The target is the DUF4390 domain-containing protein from a Spirochaetaceae bacterium.

Target sequence: MRRNDSRGLLFTLRLLVLLTALSPPAAAQYAEVETRIGPRSISVAVELDYVGERVLQALADGMRSEITFTIRLYRSLGGPARLLGDRLVAEYHPSFIAYRDPFTREYVIESAVGTQRRIESAESFLQEFYSLAAFPVPTNTIADLDRHYLLCQVQLRPVRLVPALDFLGAVRTGDTVVTPWQRVELHAFGGRT

Starting minibinder sequence: MTFAQRLYEAMFDRDRDEARELASEVSEELADEFIAAIENGDSKEAAQLHLEIVFRYDEEEEQ

Computed backbone of the complex, before any changes:
Amino acid sequence: MRRNDSRGLLFTLRLLVLLTALSPPAAAQYAEVETRIGPRSISVAVELDYVGERVLQALADGMRSEITFTIRLYRSLGGPARLLGDRLVAEYHPSFIAYRDPFTREYVIESAVGTQRRIESAESFLQEFYSLAAFPVPTNTIADLDRHYLLCQVQLRPVRLVPALDFLGAVRTGDTVVTPWQRVELHAFGGRT
Amino acid sequence: MTFAQRLYEAMFDRDRDEARELASEVSEELADEFIAAIENGDSKEAAQLHLEIVFRYDEEEEQ
Repeated sequence: MRRNDSRGLLFTLRLLVLLTALSPPAAAQYAEVETRIGPRSISVAVELDYVGERVLQALADGMRSEITFTIRLYRSLGGPARLLGDRLVAEYHPSFIAYRDPFTREYVIESAVGTQRRIESAESFLQEFYSLAAFPVPTNTIADLDRHYLLCQVQLRPVRLVPALDFLGAVRTGDTVVTPWQRVELHAFGGRT
Repeated sequence: MTFAQRLYEAMFDRDRDEARELASEVSEELADEFIAAIENGDSKEAAQLHLEIVFRYDEEEEQ
């Protein structure tokens, strides 16, 4: 008779490991970046690969979510000069707020100037909210684009704290999602062929 | 602010008049398609049209 619970403990541990392995790793929270290089600008598309349930729950609870896409343009320093670190040429932080209208049940995405997009389905909302499309990075003053690269990062706050709470908590939460920086080399896409 | 940035802002803010005015500098046909994509909520097509309009505008400025 198995009075020793070691087999039950091992089964429970294996189940816990399996459940942990089934959770999307926090490292799966990454941004996919596509670029198209034109004569005077780079068109940048960024898409967050993340589950939607925390955002949808926060909006159902009457809270607001915030997403920020950070795009940095660097120039590589070649040879010995690379010891000085690469030069930041430009940086952009397009940011959006989302909430659910309790009367129409629409999802609303609001820009910094207050312009709104209204979307009925949760699936379409997440696709729109998690995406930055065709963001223009001017390059008209850059002569050697093939020596430049982009770093892109997404920061998602499924629950946007009011400023006072954000100040106090600075760090409140495992809810904030910050993707690793995604590097995009422009010399692979910057030549005119 | 560049043409690309102005067109992007008009697209996202759904400023139809500004978006049409800017896109029409390049092509009336592209402007019609662009506004239709914005109004239909086809964000992928709108982004592709934004890019095509911007690249064509920039090519004309280089010549």

All the structures and binding effects described here are inferred by computation, and none has been measured.

## A ring at position 58

What happens if D58, in the binder's fourth helix, becomes an aromatic residue? D58Y underperforms the starting design in silico. The aspartate rests against P39 and R40 in a target loop, whereas the tyrosine candidate cannot be placed reliably on the target. Giving up a negative charge beside an arginine is a plausible cost, as is the added bulk.

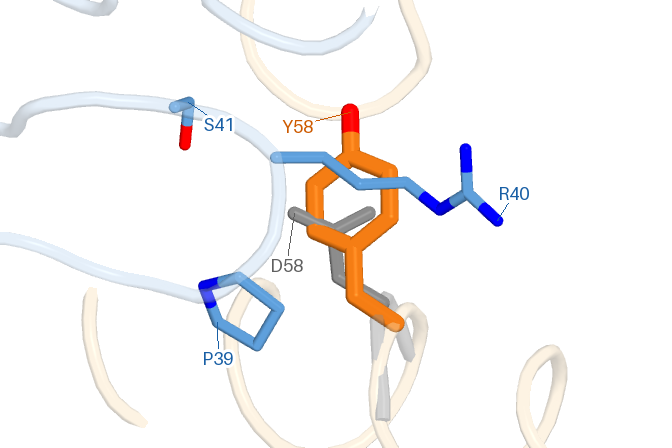
D58Y, laid onto the earlier design's pose, is shown by target P39, R40 and S41, with the old side chain gray, the new one orange and target residues blue. Each close-up shows one of several predicted models, with close polar atoms joined by dashes; the text follows the consensus of the predictions, so the two can differ.

## A shorter side chain at 51

How does the same helix respond to a smaller hydrophobic residue? With L51V, predicted binding is greatly improved, and this candidate becomes the running best. Leucine lies against target strand residues R36 and S43, while valine only grazes them and A134. The contacts alone do not explain so large a gain, though a shorter side chain may let the helix settle more comfortably.

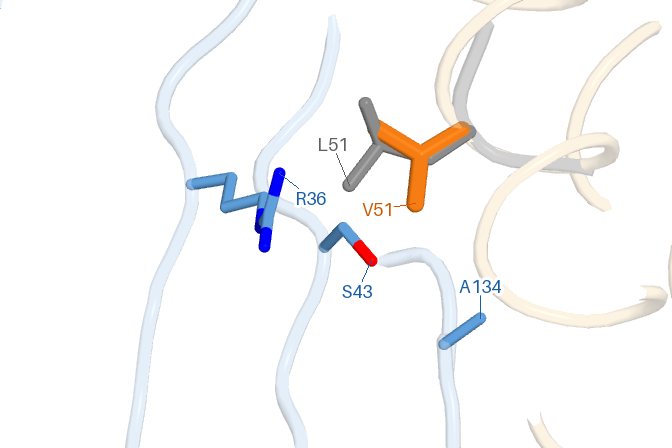
L51V is shown with target R36, S43 and A134.

## Valine at 55

Does the same idea apply one turn along the helix? F55V comes out far behind the running best in the prediction. The phenylalanine covers target R36, I37, G38 and P39, where a strand runs into a loop. With valine there is no dependable model of the complex, perhaps because it is too short to span that stretch.

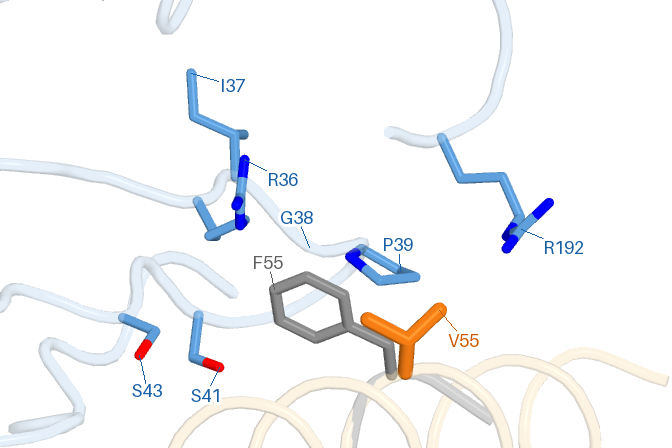
F55V is shown with target R36 through P39, S41, S43 and R192.

## Aspartate at 55

With target R36 so close, could an acid stand in for the ring? Predicted binding is much weaker for F55D. The contacts from R36 to P39 give way to an uncertain binding position, suggesting that a small charged group cannot replace a broad nonpolar surface.

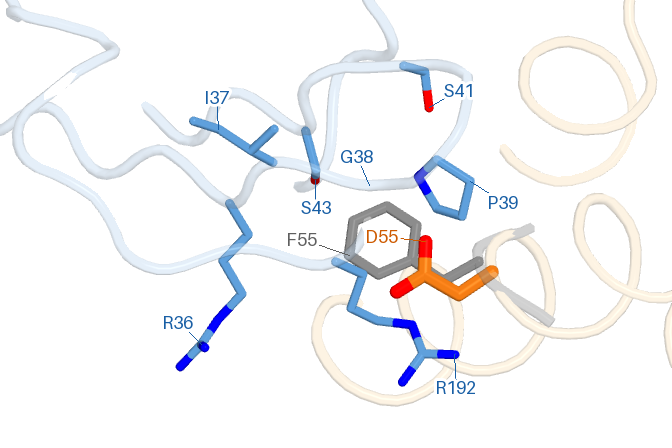
F55D is shown with target R36 through P39, S41, S43 and R192.

## A longer acid at 58

What difference does one extra methylene make? D58E is superior by the score and joins V51 in the running best. Like aspartate, the glutamate sits against target P39 and R40, but it adds hydrogen bonds to the backbone of R40 and S41 and to the S41 side chain. The extra length seems to bring the same charge within reach of these partners.

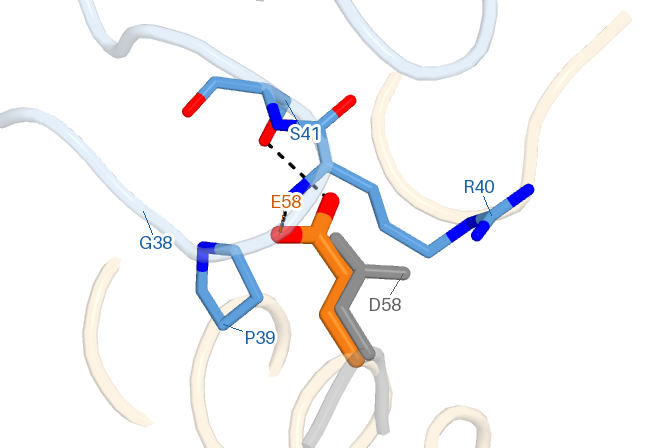
D58E is shown with target G38, P39, R40 and S41.

## Tyrosine at 55

What if the ring stays and acquires a hydroxyl? Predicted binding is reduced with F55Y. Tyrosine still meets target G38 and P39 but lets go of R36 and I37. In the binder's first helix, F12 exchanges target R117 for T115, and Q5 loses target P138. Accommodating the polar tip may shift both the ring and the binder around it.

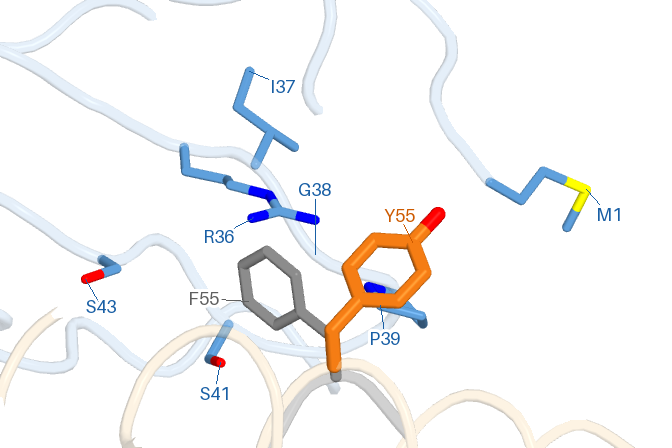
F55Y is shown with target M1, R36 through P39, S41 and S43.

## Serine at 58

Can a small, neutral hydrogen bonder do the glutamate's job? E58S is far inferior to the running best by the score. Glutamate engages the target from P39 to S41, whereas the serine candidate finds no reliable placement. Taken with aspartate and tyrosine, this suggests that both negative charge and reach matter here.

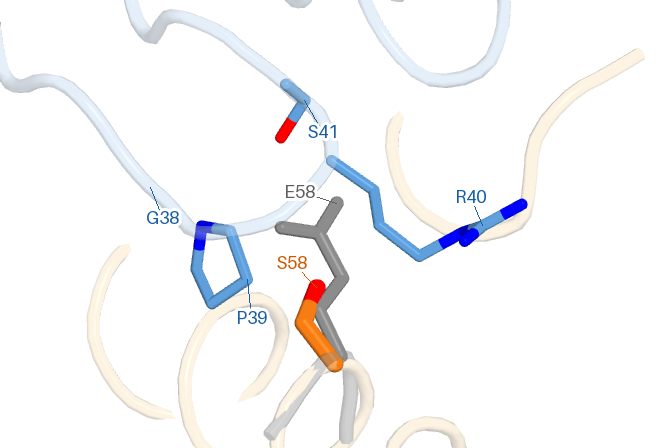
E58S, laid onto the earlier design's pose, is shown with target G38, P39, R40 and S41.

## Methionine at 55

Would a flexible hydrophobic chain serve in place of phenylalanine? F55M underperforms by a wide margin in silico. Of the target stretch from R36 to P39, methionine holds only G38. Being nonpolar is apparently not enough, and a slender, mobile chain may cover this surface poorly.

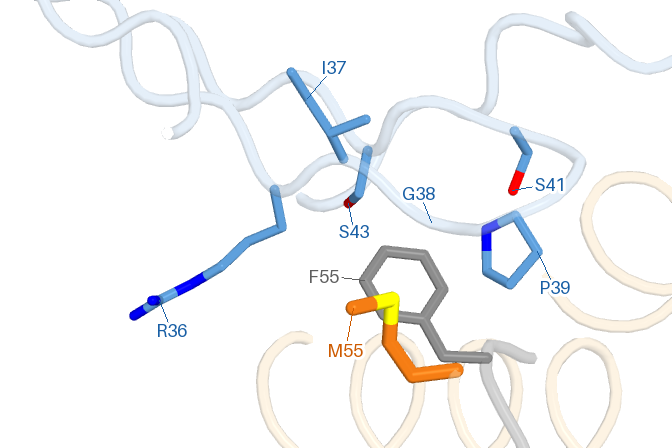
F55M is shown with target R36 through P39, S41 and S43.

## Arginine at 11

Can a first-helix residue with no steady target contact affect the result? M11R comes out ahead in the prediction and enters the running best, alongside V51 and E58. The arginine itself only brushes target A133, but other contacts rearrange. Binder D13 gains a hydrogen bond to target S111 and a contact with V113, and binder F55 now reaches target S43.

Meanwhile, binder F12 leaves target F96 and S111, and binder R14 no longer sits near the like charge of target R117. The benefit is therefore probably indirect, and no single one of these shifts can be given the credit.

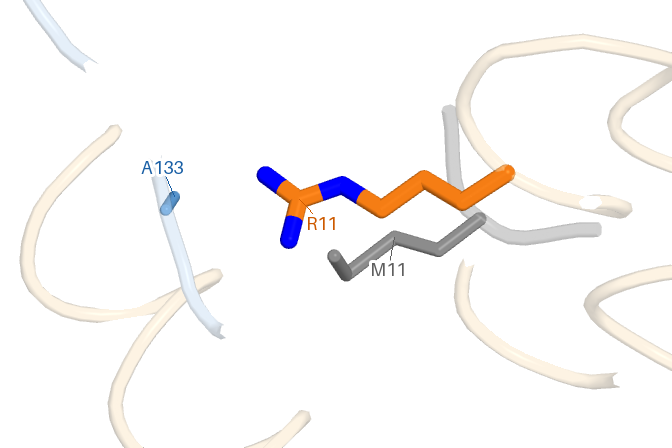
M11R is shown with target A133.

## Leucine at 55

How does a branched side chain larger than valine fare in the ring's place? With F55L, predicted binding is essentially unchanged, so the running best keeps F55. Phenylalanine lies against target R36 through P39 and S43, while leucine makes only light contact with R36, I37 and G38.

An aromatic ring is thus not essential in this design. Leucine may offer a bulk and shape that valine and methionine lack, but the contacts do not settle this, and those swaps were made before R11 was present.

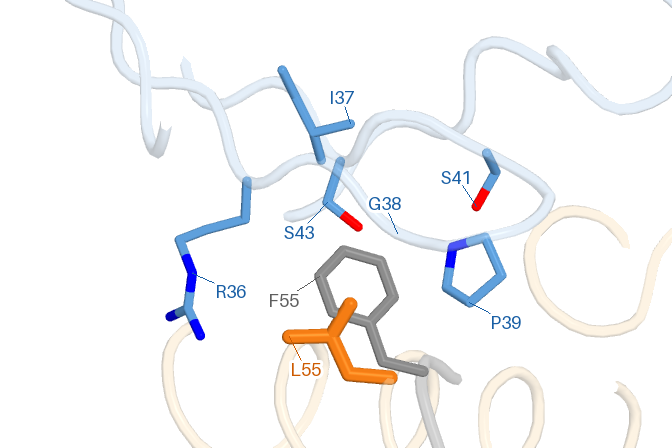
F55L is shown with target R36 through P39, S41 and S43.

## Reversing the charge at 61

What follows when an acid near the end of the fourth helix turns basic? E61R is about level with the running best by the score and is not carried forward. The salt bridge from E61 to target R40 disappears, and the arginine finds no lasting partner. Binder E62 gains a backbone hydrogen bond to R40, which may compensate, or the exposed salt bridge may simply contribute little.

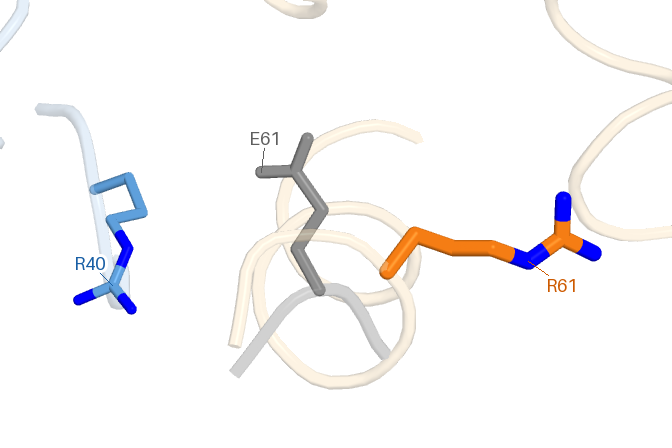
E61R is shown with target R40.

## A shorter amide at 48

Does side-chain length matter at this fourth-helix position? Q48N leaves predicted binding about where it was, and Q48 stays. Both amides merely skim target R36, so there is probably little interaction to gain or lose.

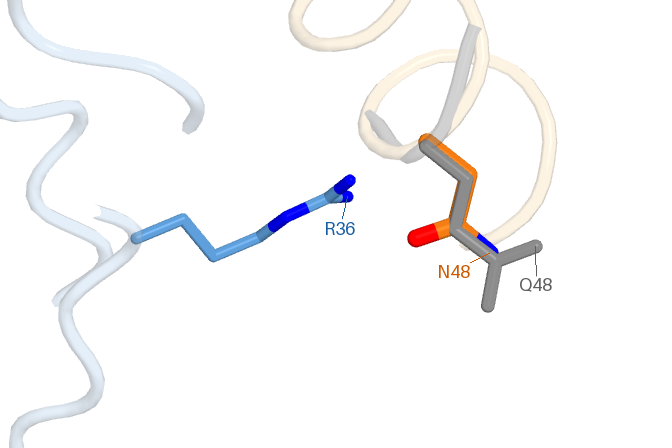
Q48N is shown with target R36.

## Alanine at 62

What does the glutamate next to the binder's C-terminus contribute? E62A neither outperforms nor underperforms the running best to any clear degree in silico, so it is set aside. Glutamate leans on target P39, whereas alanine just grazes R40. That contact with the proline appears dispensable.

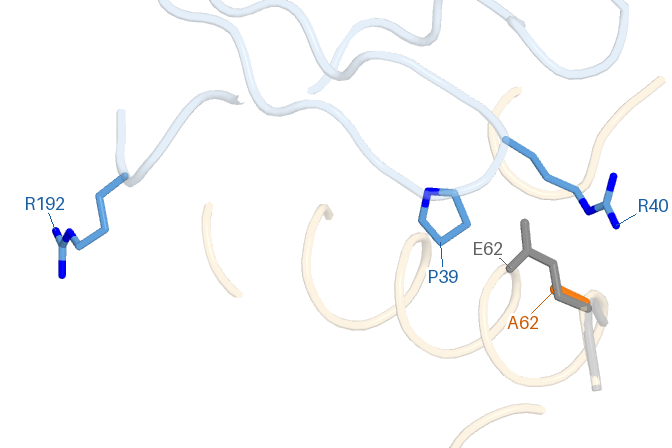
E62A is shown with target P39, R40 and R192.

## An amide at 59

What does removing the charge next to E58 do? The prediction puts E59Q roughly even with the running best, which retains E59. Either residue only brushes target P39. Elsewhere, binder S43 meets target Q127, binder E52 forms a salt bridge with target R36, and binder E61 settles against target R40, while binder F55 loses target I37 and S43. These gains and losses may offset each other.

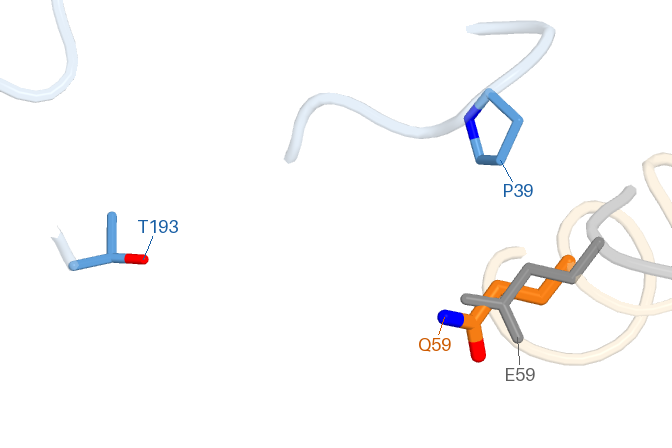
E59Q is shown with target P39 and T193.

## A shorter acid at 59

And if position 59 keeps its charge but loses length? Predicted binding is again practically unchanged with E59D, and the swap is not kept. Aspartate touches target P39 as lightly as glutamate does. Unlike its neighbor at 58, this position seems too peripheral for reach to matter.

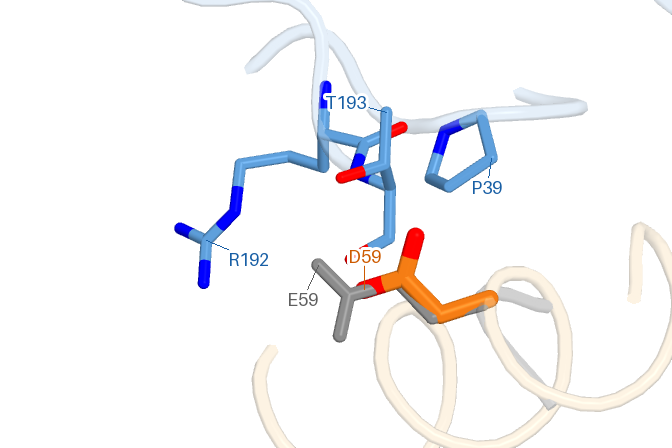
E59D is shown with target P39, R192 and T193.

## Aspartate at 55 in a new setting

With E58 and R11 now in place, how does F55D fare? Its predicted binding is much weaker than that of the running best. This time the aspartate does form a salt bridge with target R36, but the ring's broad contact with R36 through P39 and S43 is gone. Binder V51 also loses target S43, while binder E61 comes to rest against target R40. The charge pair evidently cannot repay the lost nonpolar coverage.

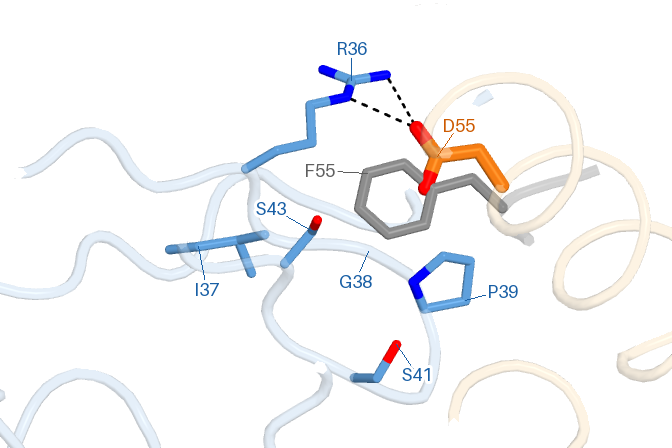
F55D is shown with target R36 through P39, S41 and S43.

## What this target wants from a binder

The best design overall carries L51V, D58E and M11R. It comes out far ahead of the start in the prediction, and its interface is modelled with confidence.

Final sequence: MTFAQRLYEARFDRDRDEARELASEVSEELADEFIAAIENGDSKEAAQLHVEIVFRYEEEEEQ

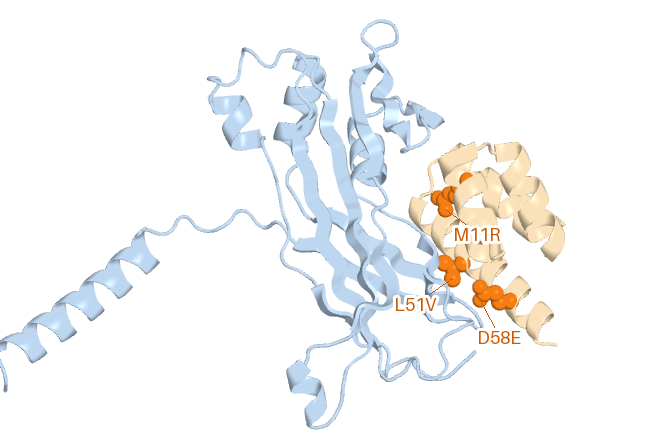
The whole final complex is shown with the target pale blue, the binder pale orange and the side chains that differ from the start as orange spheres.

On the binder's fourth helix, the predictions favor a compact valine at 51, facing target R36 and S43. At 55 they favor a bulky nonpolar side chain over target R36 through P39, with phenylalanine covering it most fully and leucine tolerated. At 58 they favor glutamate, an acid long enough to hydrogen bond with target R40 and S41. They disfavor valine, methionine, tyrosine and aspartate at 55, and serine or tyrosine at 58. Positions 48, 59, 61 and 62 are indifferent to the swaps tried.

On the first helix, the predictions favor arginine over methionine at 11, probably through its effect on other contacts. Binder Q5 and Y8 lie along target A134 to P136 and P138, F12 meets target R117, and D13 engages target S111, V113 and T115. Back on the fourth helix, binder H50 rests on target A134, and binder S43 hydrogen bonds to target E128. These supporting residues are never swapped, so they are part of the modelled interface, but their ideal side chains remain unknown.